# Mutating an antibody Fv against toxin CcdB

The target, toxin CcdB from Pseudomonadota: MEELSRFDVAEYNGVLMVTVESELLPPDPAVVVIPLLPNYPAVRHLNPELEHDGQHLVLATRLIAAVRRAGLRRVGTVADQGDLVTKAVDVLMAGV

The starting Fv: VH: EVQLVQSGAEVKKPGASVKVSCKASGYTFMTNYAHWVRQAPGQGLEWIGGINLLNGNTKYRQKFQGRVTMTADTSTSTVYMELSSLRSEDTAVYYCARPVMVFEGGMLIIIIPVWGQGTLVTVSS VL: DVQVTQSPSSLSASVGDRVTITCRSSQSIEDLDLDALLSWYLHKPGKAPQLLIYEASSLASGVPDRFSGSGSGTDFTLTISSLQPEDFATYYCMQDYDYQLTFGQGTKVEIK

Computed backbone of the complex, before any changes:
């Protein structure tokens, strides 16, 4: 089983997801993620465009969900773009 | 509603190649991955391989490595599987299947409910 | 690689019978929640496979509630509480791990 850190990119059946949980949380069978999609409408701040593996993909922030850790495979990280992810979550949850 | 429509049945001689297509239409939460599965007469379902439509990366069952090539055309939402050096034991119905995202009770779930209708490939002398 | 075996390979049953099919995965990792990777399919000749159960126990959309799944770790069970005429088919468990689909060898349910 691969460990997942905040801002890691994980994949299951062709869906890329960004892990968005604090690393301070205790281990859990579920992890909160946001899908990273190629043809999703970009929206400034809320649905930012991120780069992963040479591809430009959209963080689909309103599709934030829990997934089971089983079946996820870590394929990279977007930690270098973490400020965009954090801003998107802030916009979703607090409007700022 | 998501539909996968495959190309029609094929009759081939041993040593030939076959290329089967699978075109997706409908649903917006279909993933960027596709699987190919076959069933030979009297046999169970057998995974052949899959392709990531986003980057073109493929993974094939070892038994098919070197004989199978999977490709995708994202502009038409179509995936292809080509199987070469056909043998009589390659006679089978070939299915494509694609994962979809489903949101249920705050969970994102990825399941494989969408399958093509199947393509019969007959290899006979 | 994960391997999946089913039991029995075939069975004969009458309409109304309770049918149980088992599936065993070669890999058990209690801390990996492998039941999230286990599905059951129904397959009839000339038709596409139909998803019945996902995540070991969740009923797929449109599937009658006479179908149920259970199990964890390496041992999983599909149960049909009261077999109907349309249920005579071949059933497969499938485990999706590391981009690979692994099917059990199938269980053919035949009319007695």
């Amino acid at each position: 089983m691969e460990e997942l850190s905040r801002f890691d990119v994980a994949e299951y059946n062709g869906v890329l997801m960004v892990t968005v949980e604090s690393e301070l949380l205790p281990p859990d069978p579920a992890v909160v993620v946001i899908p990273l999609l190629p043809n999703y409408p970009a929206v400034r701040h809320l649905n930012p465009e991120l780069e992963h593996d040479g591809q430009h993909l959209v963080l689909a922030t309103r599709l934030i969900a829990a997934v089971r850790r089983a079946g996820l495979r870590r394929v990279g990280t977007v930690a270098d773009q973490g400020d965009l992810v954090t801003k998107a979550v802030d916009v979703l949850m607090a409007g700022v | 509603e998501v539909q996968l429509v495959q190309s029609g049945a094929e009759v081939k001689k041993p040593g030939a190649s076959v290329k089967v297509s699978c075109k997706a239409s409908g649903y917006t939460f279909m993933t960027n991955y596709a699987h190919w599965v076959r069933q030979a007469p009297g046999q169970g379902l057998e995974w052949i391989g899959g392709i990531n439509l986003l980057n073109g990366n493929t993974k094939y069952r070892q038994k098919f490595q070197g004989r199978v090539t999977m490709t995708a055309d994202t502009s038409t939402s179509t995936v292809y599987m080509e199987l070469s050096s056909l043998r009589s034991e390659d006679t089978a119905v070939y299915y494509c299947a694609r994962p979809v995202m489903v949101f249920e009770g705050g969970m994102l779930i990825i399941i494989i409910p969408v399958w093509g209708q199947g393509t019969l490939v007959t290899v006979s002398s | 690689d994960v391997q999946v075996t089913q039991s029995p390979s075939s069975l004969s049953a009458s309409v109304g019978d309770r049918v149980t099919i088992t599936c065993r995965s070669s890999q058990s990792i209690e801390d990996l929640d492998l039941d999230a990777l286990l599905s059951w399919y129904l397959h009839k000749p000339g038709k596409a496979p139909q998803l019945l159960i996902y995540e070991a126990s969740s009923l797929a959309s449109g599937v009658p509630d006479r179908f149920s799944g259970s199990g964890s770790g390496t041992d999983f069970t599909l149960t049909i509480s009261s077999l109907q005429p349309e249920d005579f088919a071949t059933y497969y468990c499938m485990q999706d791990y590391d981009y690979q689909l692994t099917f059990g060898q199938g269980t053919k349910v035949e009319i007695k």

The site combined strand and loop residues of CcdB. The antibody's CDR-H3 lay along Ala66 and covered hydrophobic side chains including Val15, Met17 and Leu63, while Glu11, Asn13, Arg68 and Arg73 offered polar contacts. Every structure and binding outcome here came from computation, not experiment.

Antibody residues are marked HC (heavy chain) or LC (light chain) and numbered sequentially along each chain; unmarked residues are the target's. Each variant was compared with the parent, the best design up to that point.

## CDR-L1 and the rim of the site

The first variant changed LC leucine 32 to serine, replacing a CDR-L1 side chain that only grazed Ala70. The modelled interaction got stronger, and this became the parent. The serine made no lasting target contact, so the benefit may have come from putting a small polar group where leucine had little to bury itself against.

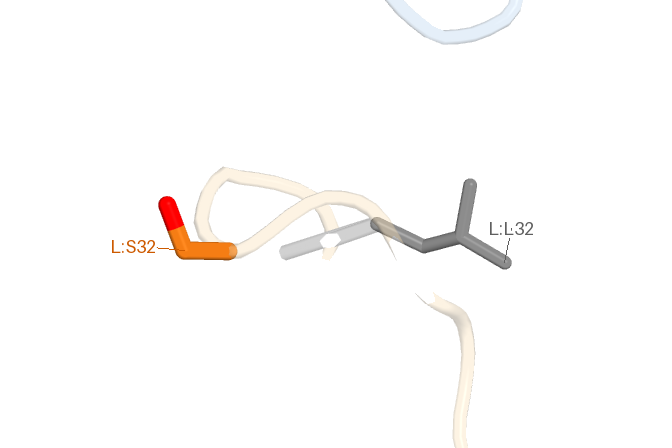
LC leucine 32 to serine, with the old side chain gray and the new one orange; target residues, blue in close-ups, are too distant to appear here. Each close-up shows one of several predicted models, with close polar atoms joined by dashes; only those that persist from model to model count as bonds in the text.

The next variant combined HC leucine 54 to phenylalanine, HC methionine 107 to histidine and LC leucine 37 to phenylalanine. HC Leu54 had rested against Leu16 and Pro38, HC Met107 had covered Ala66 and Val67, and LC Leu37 had brushed Tyr12. By the model, it was far less likely to bind. No reliable pose emerged; the rings may have fitted poorly, but none could be blamed individually.

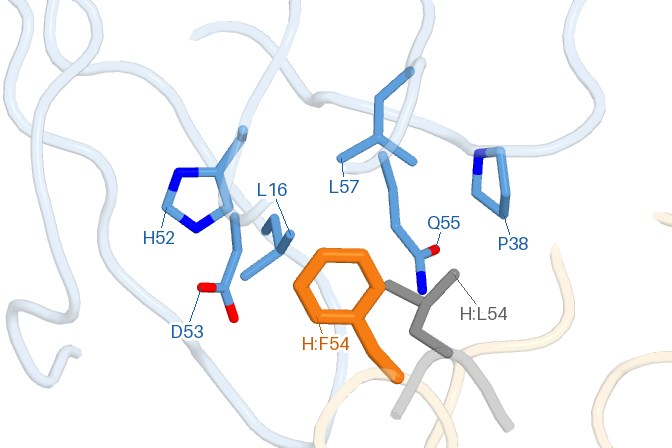
HC leucine 54 to phenylalanine, near target Leu16, Pro38 and Gln55.

LC leucine 38 to phenylalanine altered a CDR-L1 position with no consistent target contact. It was predicted to weaken binding. The phenylalanine also stayed off the target, and HC Pro99 gained packing against Asn13, so the contacts did not explain the loss.

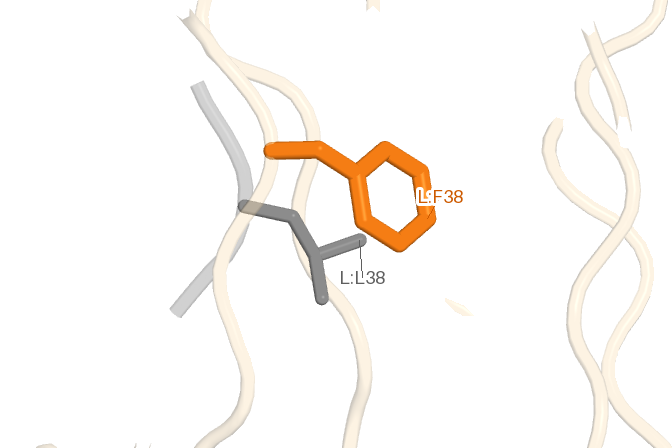
LC leucine 38 to phenylalanine, with no target residue close enough to draw.

## CDR-H3 and the hydrophobic patch

HC asparagine 32 to alanine came with HC methionine 101 to aspartate and HC isoleucine 110 to valine. The asparagine had touched Pro38; the methionine, Val15, Pro35 and Leu37; and the isoleucine, Tyr12, Asn13 and Val15. The modelled interaction got much weaker, with no dependable placement of the Fv. Putting a charge into a hydrophobic patch was a plausible cause, though it was not tested alone.

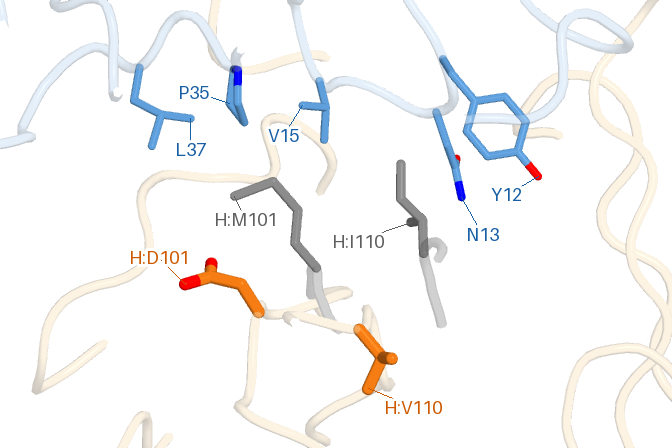
HC isoleucine 110 to valine and HC methionine 101 to aspartate, with target Tyr12, Asn13, Val15, Pro35 and Leu37.

Another variant carried HC asparagine 32 to phenylalanine, HC phenylalanine 103 to valine and LC aspartate 33 to threonine. In the parent, HC Asn32 met Pro38, HC Phe103 lay on Leu63 and Ala65, and LC Asp33 formed a salt bridge with Arg68. Predicted binding weakened sharply, and the pose was uncertain. Losing either the ring or the charge pair could have contributed.

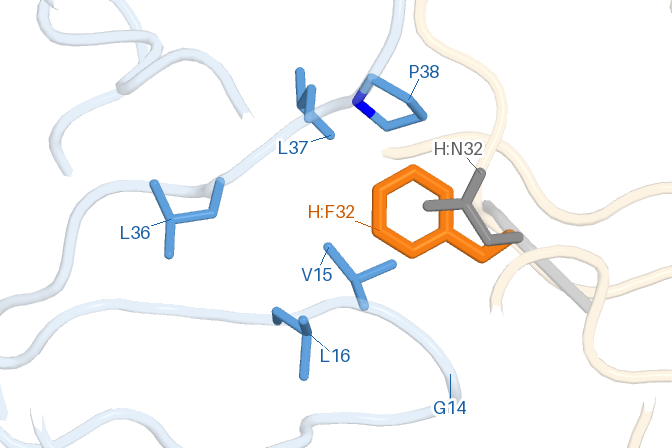
HC asparagine 32 to phenylalanine, near target Gly14, Val15 and Pro38.

HC phenylalanine 103 to threonine was tried with HC methionine 107 to phenylalanine and LC tyrosine 99 to aspartate. The HC residues had covered Leu63 and Ala65 through Val67, while the tyrosine hydrogen-bonded to Glu11 and touched Asn13. This variant was less likely to bind, by the model. HC Phe107 reached additionally to Ala30 and Arg68, but HC Thr103 lost contact and HC Gly106 lost its backbone hydrogen bond with Ala66. LC Asp99 bonded to the Asn13 backbone yet sat near Glu11, where the like charges probably repelled.

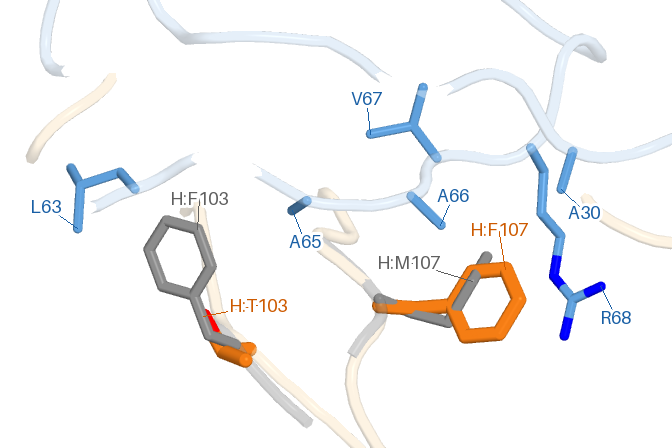
HC methionine 107 to phenylalanine and HC phenylalanine 103 to threonine, with target Ala30, Leu63 and Ala65 through Arg68.

Next came HC tyrosine 27 to phenylalanine, HC phenylalanine 103 to asparagine and HC isoleucine 110 to tyrosine. The first position had no regular partner, the second covered Leu63 and Ala65, and the third met Tyr12, Asn13 and Val15. The modelled interaction weakened. The pose shifted: HC Asn103 sat off the target, HC Tyr110 missed Val15, and HC Thr31 and HC Met101 also left Val15. New CDR-H1 contacts apparently failed to offset the lost hydrophobic packing.

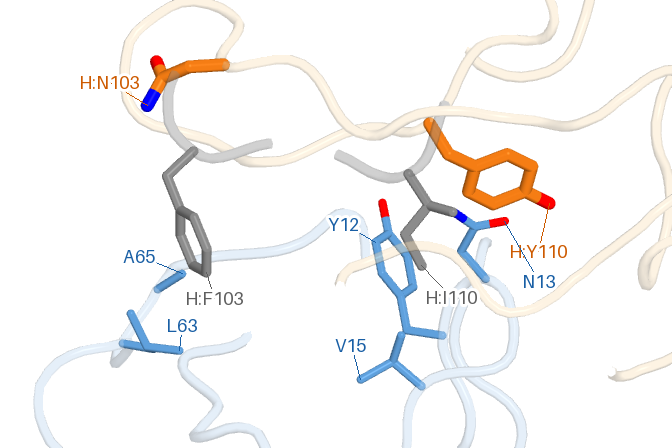
HC isoleucine 110 to tyrosine and HC phenylalanine 103 to asparagine, with target Tyr12, Asn13, Val15, Leu63 and Ala65.

## Around Ala66, Arg68 and Arg73

LC aspartate 31 to tyrosine and LC leucine 37 to tryptophan replaced residues that had leaned on Ala70 and skimmed Tyr12, respectively. The pair was predicted to weaken binding. LC Tyr31 held no contact, whereas LC Trp37 touched Gly71 and LC Glu55 gained a salt bridge with Arg68. Despite those gains, large aromatics may have suited this part of CDR-L1 poorly.

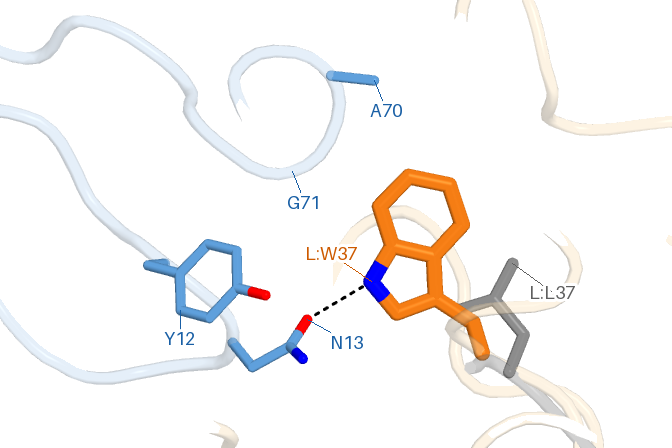
LC leucine 37 to tryptophan, beside target Tyr12, Asn13, Ala70 and Gly71.

Within CDR-H3, HC phenylalanine 103 to methionine joined HC glycine 106 to glutamate and HC methionine 107 to leucine. The glycine had made a backbone hydrogen bond with Ala66, while the other two covered Leu63 and Ala65 through Val67. The model rated this variant far less likely to bind and gave no trustworthy pose. The loop may have needed glycine's backbone freedom or the original side-chain shapes.

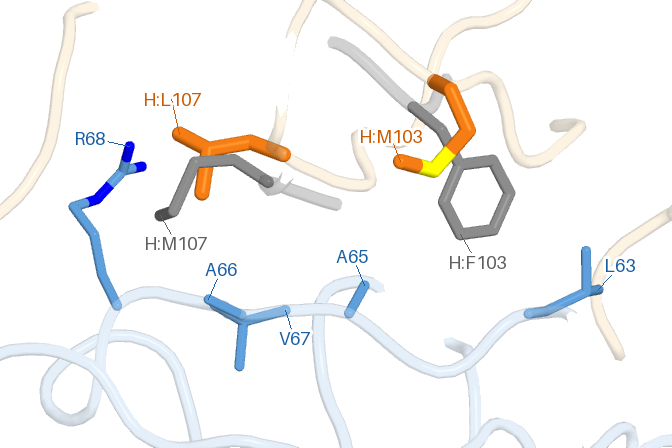
HC methionine 107 to leucine and HC phenylalanine 103 to methionine, along target Leu63 and Ala65 through Arg68.

LC leucine 34 to glycine, LC aspartate 96 to asparagine and LC tyrosine 99 to asparagine came together. The leucine had touched Ala70, the aspartate had hydrogen-bonded to Asn13, and the tyrosine to Glu11. A much weaker modelled interaction followed, with the pose unresolved. Disturbed CDR-L3 hydrogen bonds or a floppier CDR-L1 could have been responsible.

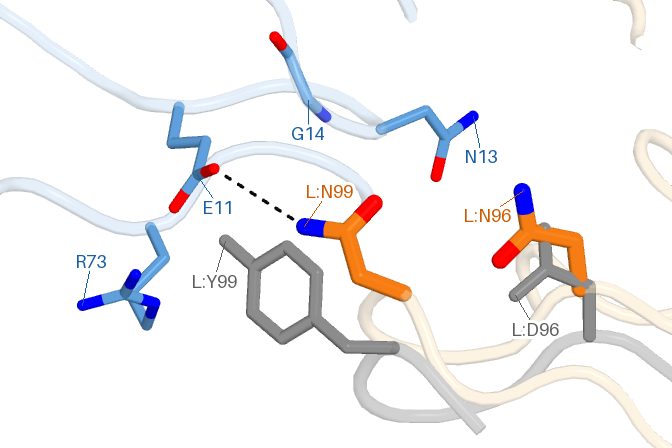
LC tyrosine 99 and LC aspartate 96 each changed to asparagine, near target Glu11, Asn13 and Arg73.

HC tyrosine 27 to arginine, at a position off the target, was paired with LC aspartate 33 to asparagine, at the salt bridge to Arg68. These mutations were predicted to weaken binding greatly, and the Fv could not be placed with confidence. As with the earlier threonine, removing this negative charge was a suspect, but neither variant isolated it.

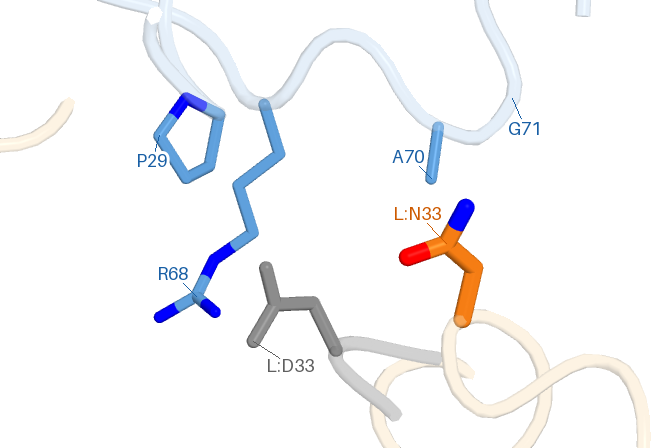
LC aspartate 33 to asparagine, near target Pro29, Arg68 and Ala70.

## CDR-H1, CDR-L3 and the Asn13 loop

HC asparagine 32 to glutamine accompanied HC valine 102 to leucine. The asparagine had touched Pro38, and the valine had no stable contact. The variant was more likely to bind, by the model, and became the parent. HC Gln32 still met Pro38, HC Leu102 stayed off the target, and HC Tyr33 gained packing against Asn13. A small loop adjustment was possible, attributable to either mutation or both.

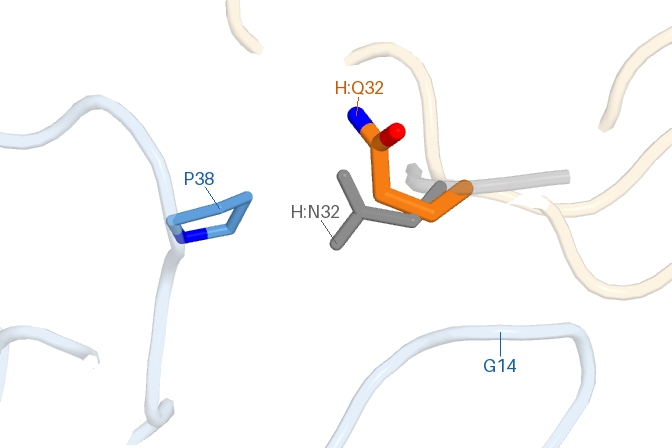
HC asparagine 32 to glutamine, with target Gly14 and Pro38.

LC serine 32 to arginine was then combined with LC aspartate 96 to asparagine. The serine had no steady partner, while the aspartate hydrogen-bonded to Tyr12 and Asn13. The modelled interaction got far weaker. LC Arg32 found no partner either, and LC Asn96 only grazed Asn13. The amide may have been a poorer hydrogen-bond acceptor, or the added positive charge may have been unwelcome near a surface bearing arginines.

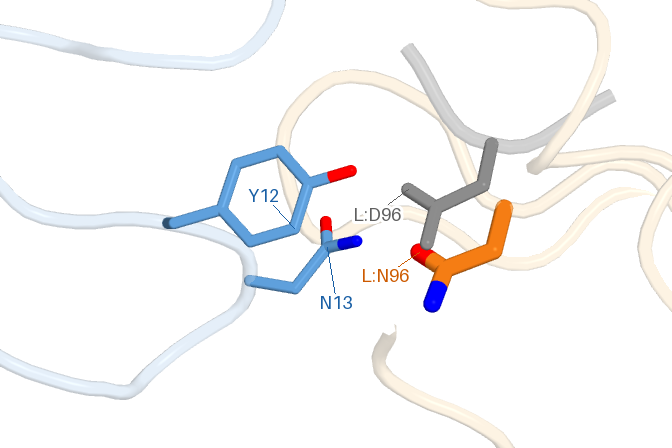
LC aspartate 96 to asparagine, with target Tyr12 and Asn13.

The following variant made three mutations: HC phenylalanine 29 to serine, HC glutamine 32 back to asparagine and LC leucine 38 to phenylalanine. The HC residues had touched Leu63 and Pro38, respectively, and the leucine had no lasting contact. Predicted binding strengthened, making this the parent.

Of the new residues, only HC Asn32 reached the target, brushing Gly14 and Pro38. Elsewhere, LC Asp33 and LC Asp35 gained salt bridges with Arg68 and LC Leu37 settled against Tyr12, while some packing on target Leu16, Leu37 and Asn13 disappeared. Better seating of CDR-L1 may have outweighed those losses. LC Phe38 had been unfavorable alone, so either its effect depended on context or its companions compensated.

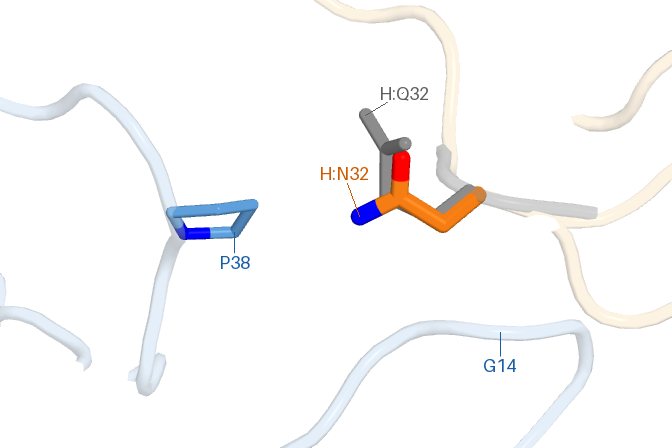
HC glutamine 32 to asparagine, with target Gly14 and Pro38.

## Packing at Tyr12 and Leu63

LC leucine 37 to tyrosine changed a residue now nestled against Tyr12, Ala70 and Gly71. By the model, binding became much less likely. The tyrosine kept that packing and added hydrogen bonds to the Ala70 and Gly71 backbone, but LC Asp35 lost its salt bridge with Arg68 and LC Asp96 stopped packing against Tyr12. The ring may have displaced its neighbors, consistent with the losses in variants carrying phenylalanine or tryptophan here.

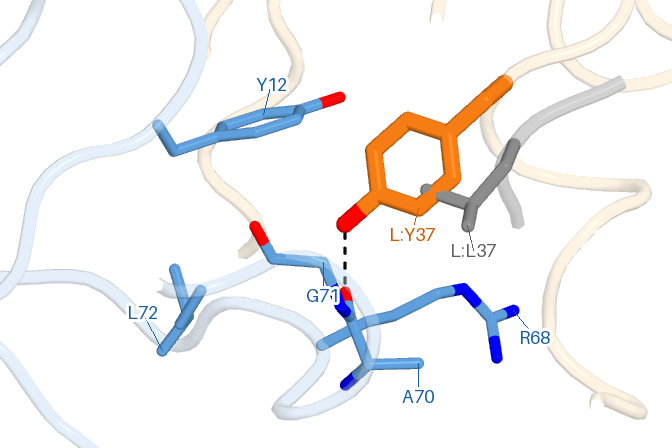
LC leucine 37 to tyrosine, among target Tyr12, Arg68, Ala70 and Gly71.

HC phenylalanine 103 to methionine, this time alone, replaced the ring lying on Leu63 and Ala65. It was predicted to weaken binding severely, leaving no credible pose. This suggested that the ring's shape mattered beyond its hydrophobicity, although it remained unclear why the threonine and asparagine variants had kept a pose.

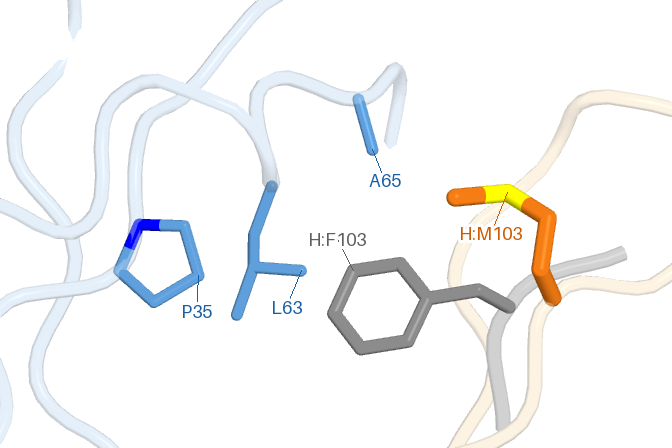
HC phenylalanine 103 to methionine, near target Pro35, Leu63 and Ala65.

## The interface as a whole

The best design overall: VH: EVQLVQSGAEVKKPGASVKVSCKASGYTSMTNYAHWVRQAPGQGLEWIGGINLLNGNTKYRQKFQGRVTMTADTSTSTVYMELSSLRSEDTAVYYCARPVMLFEGGMLIIIIPVWGQGTLVTVSS VL: DVQVTQSPSSLSASVGDRVTITCRSSQSIEDSDLDALFSWYLHKPGKAPQLLIYEASSLASGVPDRFSGSGSGTDFTLTISSLQPEDFATYYCMQDYDYQLTFGQGTKVEIK

It carried HC phenylalanine 29 to serine, HC valine 102 to leucine, LC leucine 32 to serine and LC leucine 38 to phenylalanine. The model placed it confidently and rated it far more likely to bind than the start. None of those new side chains held a steady target contact, so their effects were probably indirect.

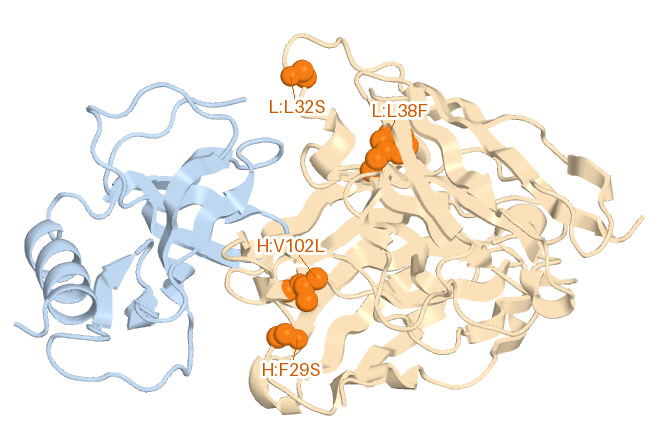
The final complex, with the target pale blue, the Fv pale orange and side chains that differ from the start as orange spheres.

The predictions favored a hydrophobic CDR-H3, with HC Phe103 on Leu63 and Ala65, HC Met101 and HC Ile110 on Val15, and HC Met107 along Ala66 through Arg68. HC Gly106 and HC Leu108 paired with the Ala66 backbone. Around this core, they favored acidic LC Asp33, LC Asp35 and LC Glu55 facing Arg68, LC Asp98 facing Arg73, and hydrogen bonds from LC Asp96 to Tyr12 and Asn13 and from LC Tyr99 to Glu11.

The clearest things to avoid, each supported by a single mutation, were replacing HC Phe103 and putting an aromatic ring in place of LC Leu37, even one that added hydrogen bonds. Combined mutations argued more tentatively against charging the hydrophobic patch, neutralizing LC Asp33 or LC Asp96, and placing an acid beside Glu11.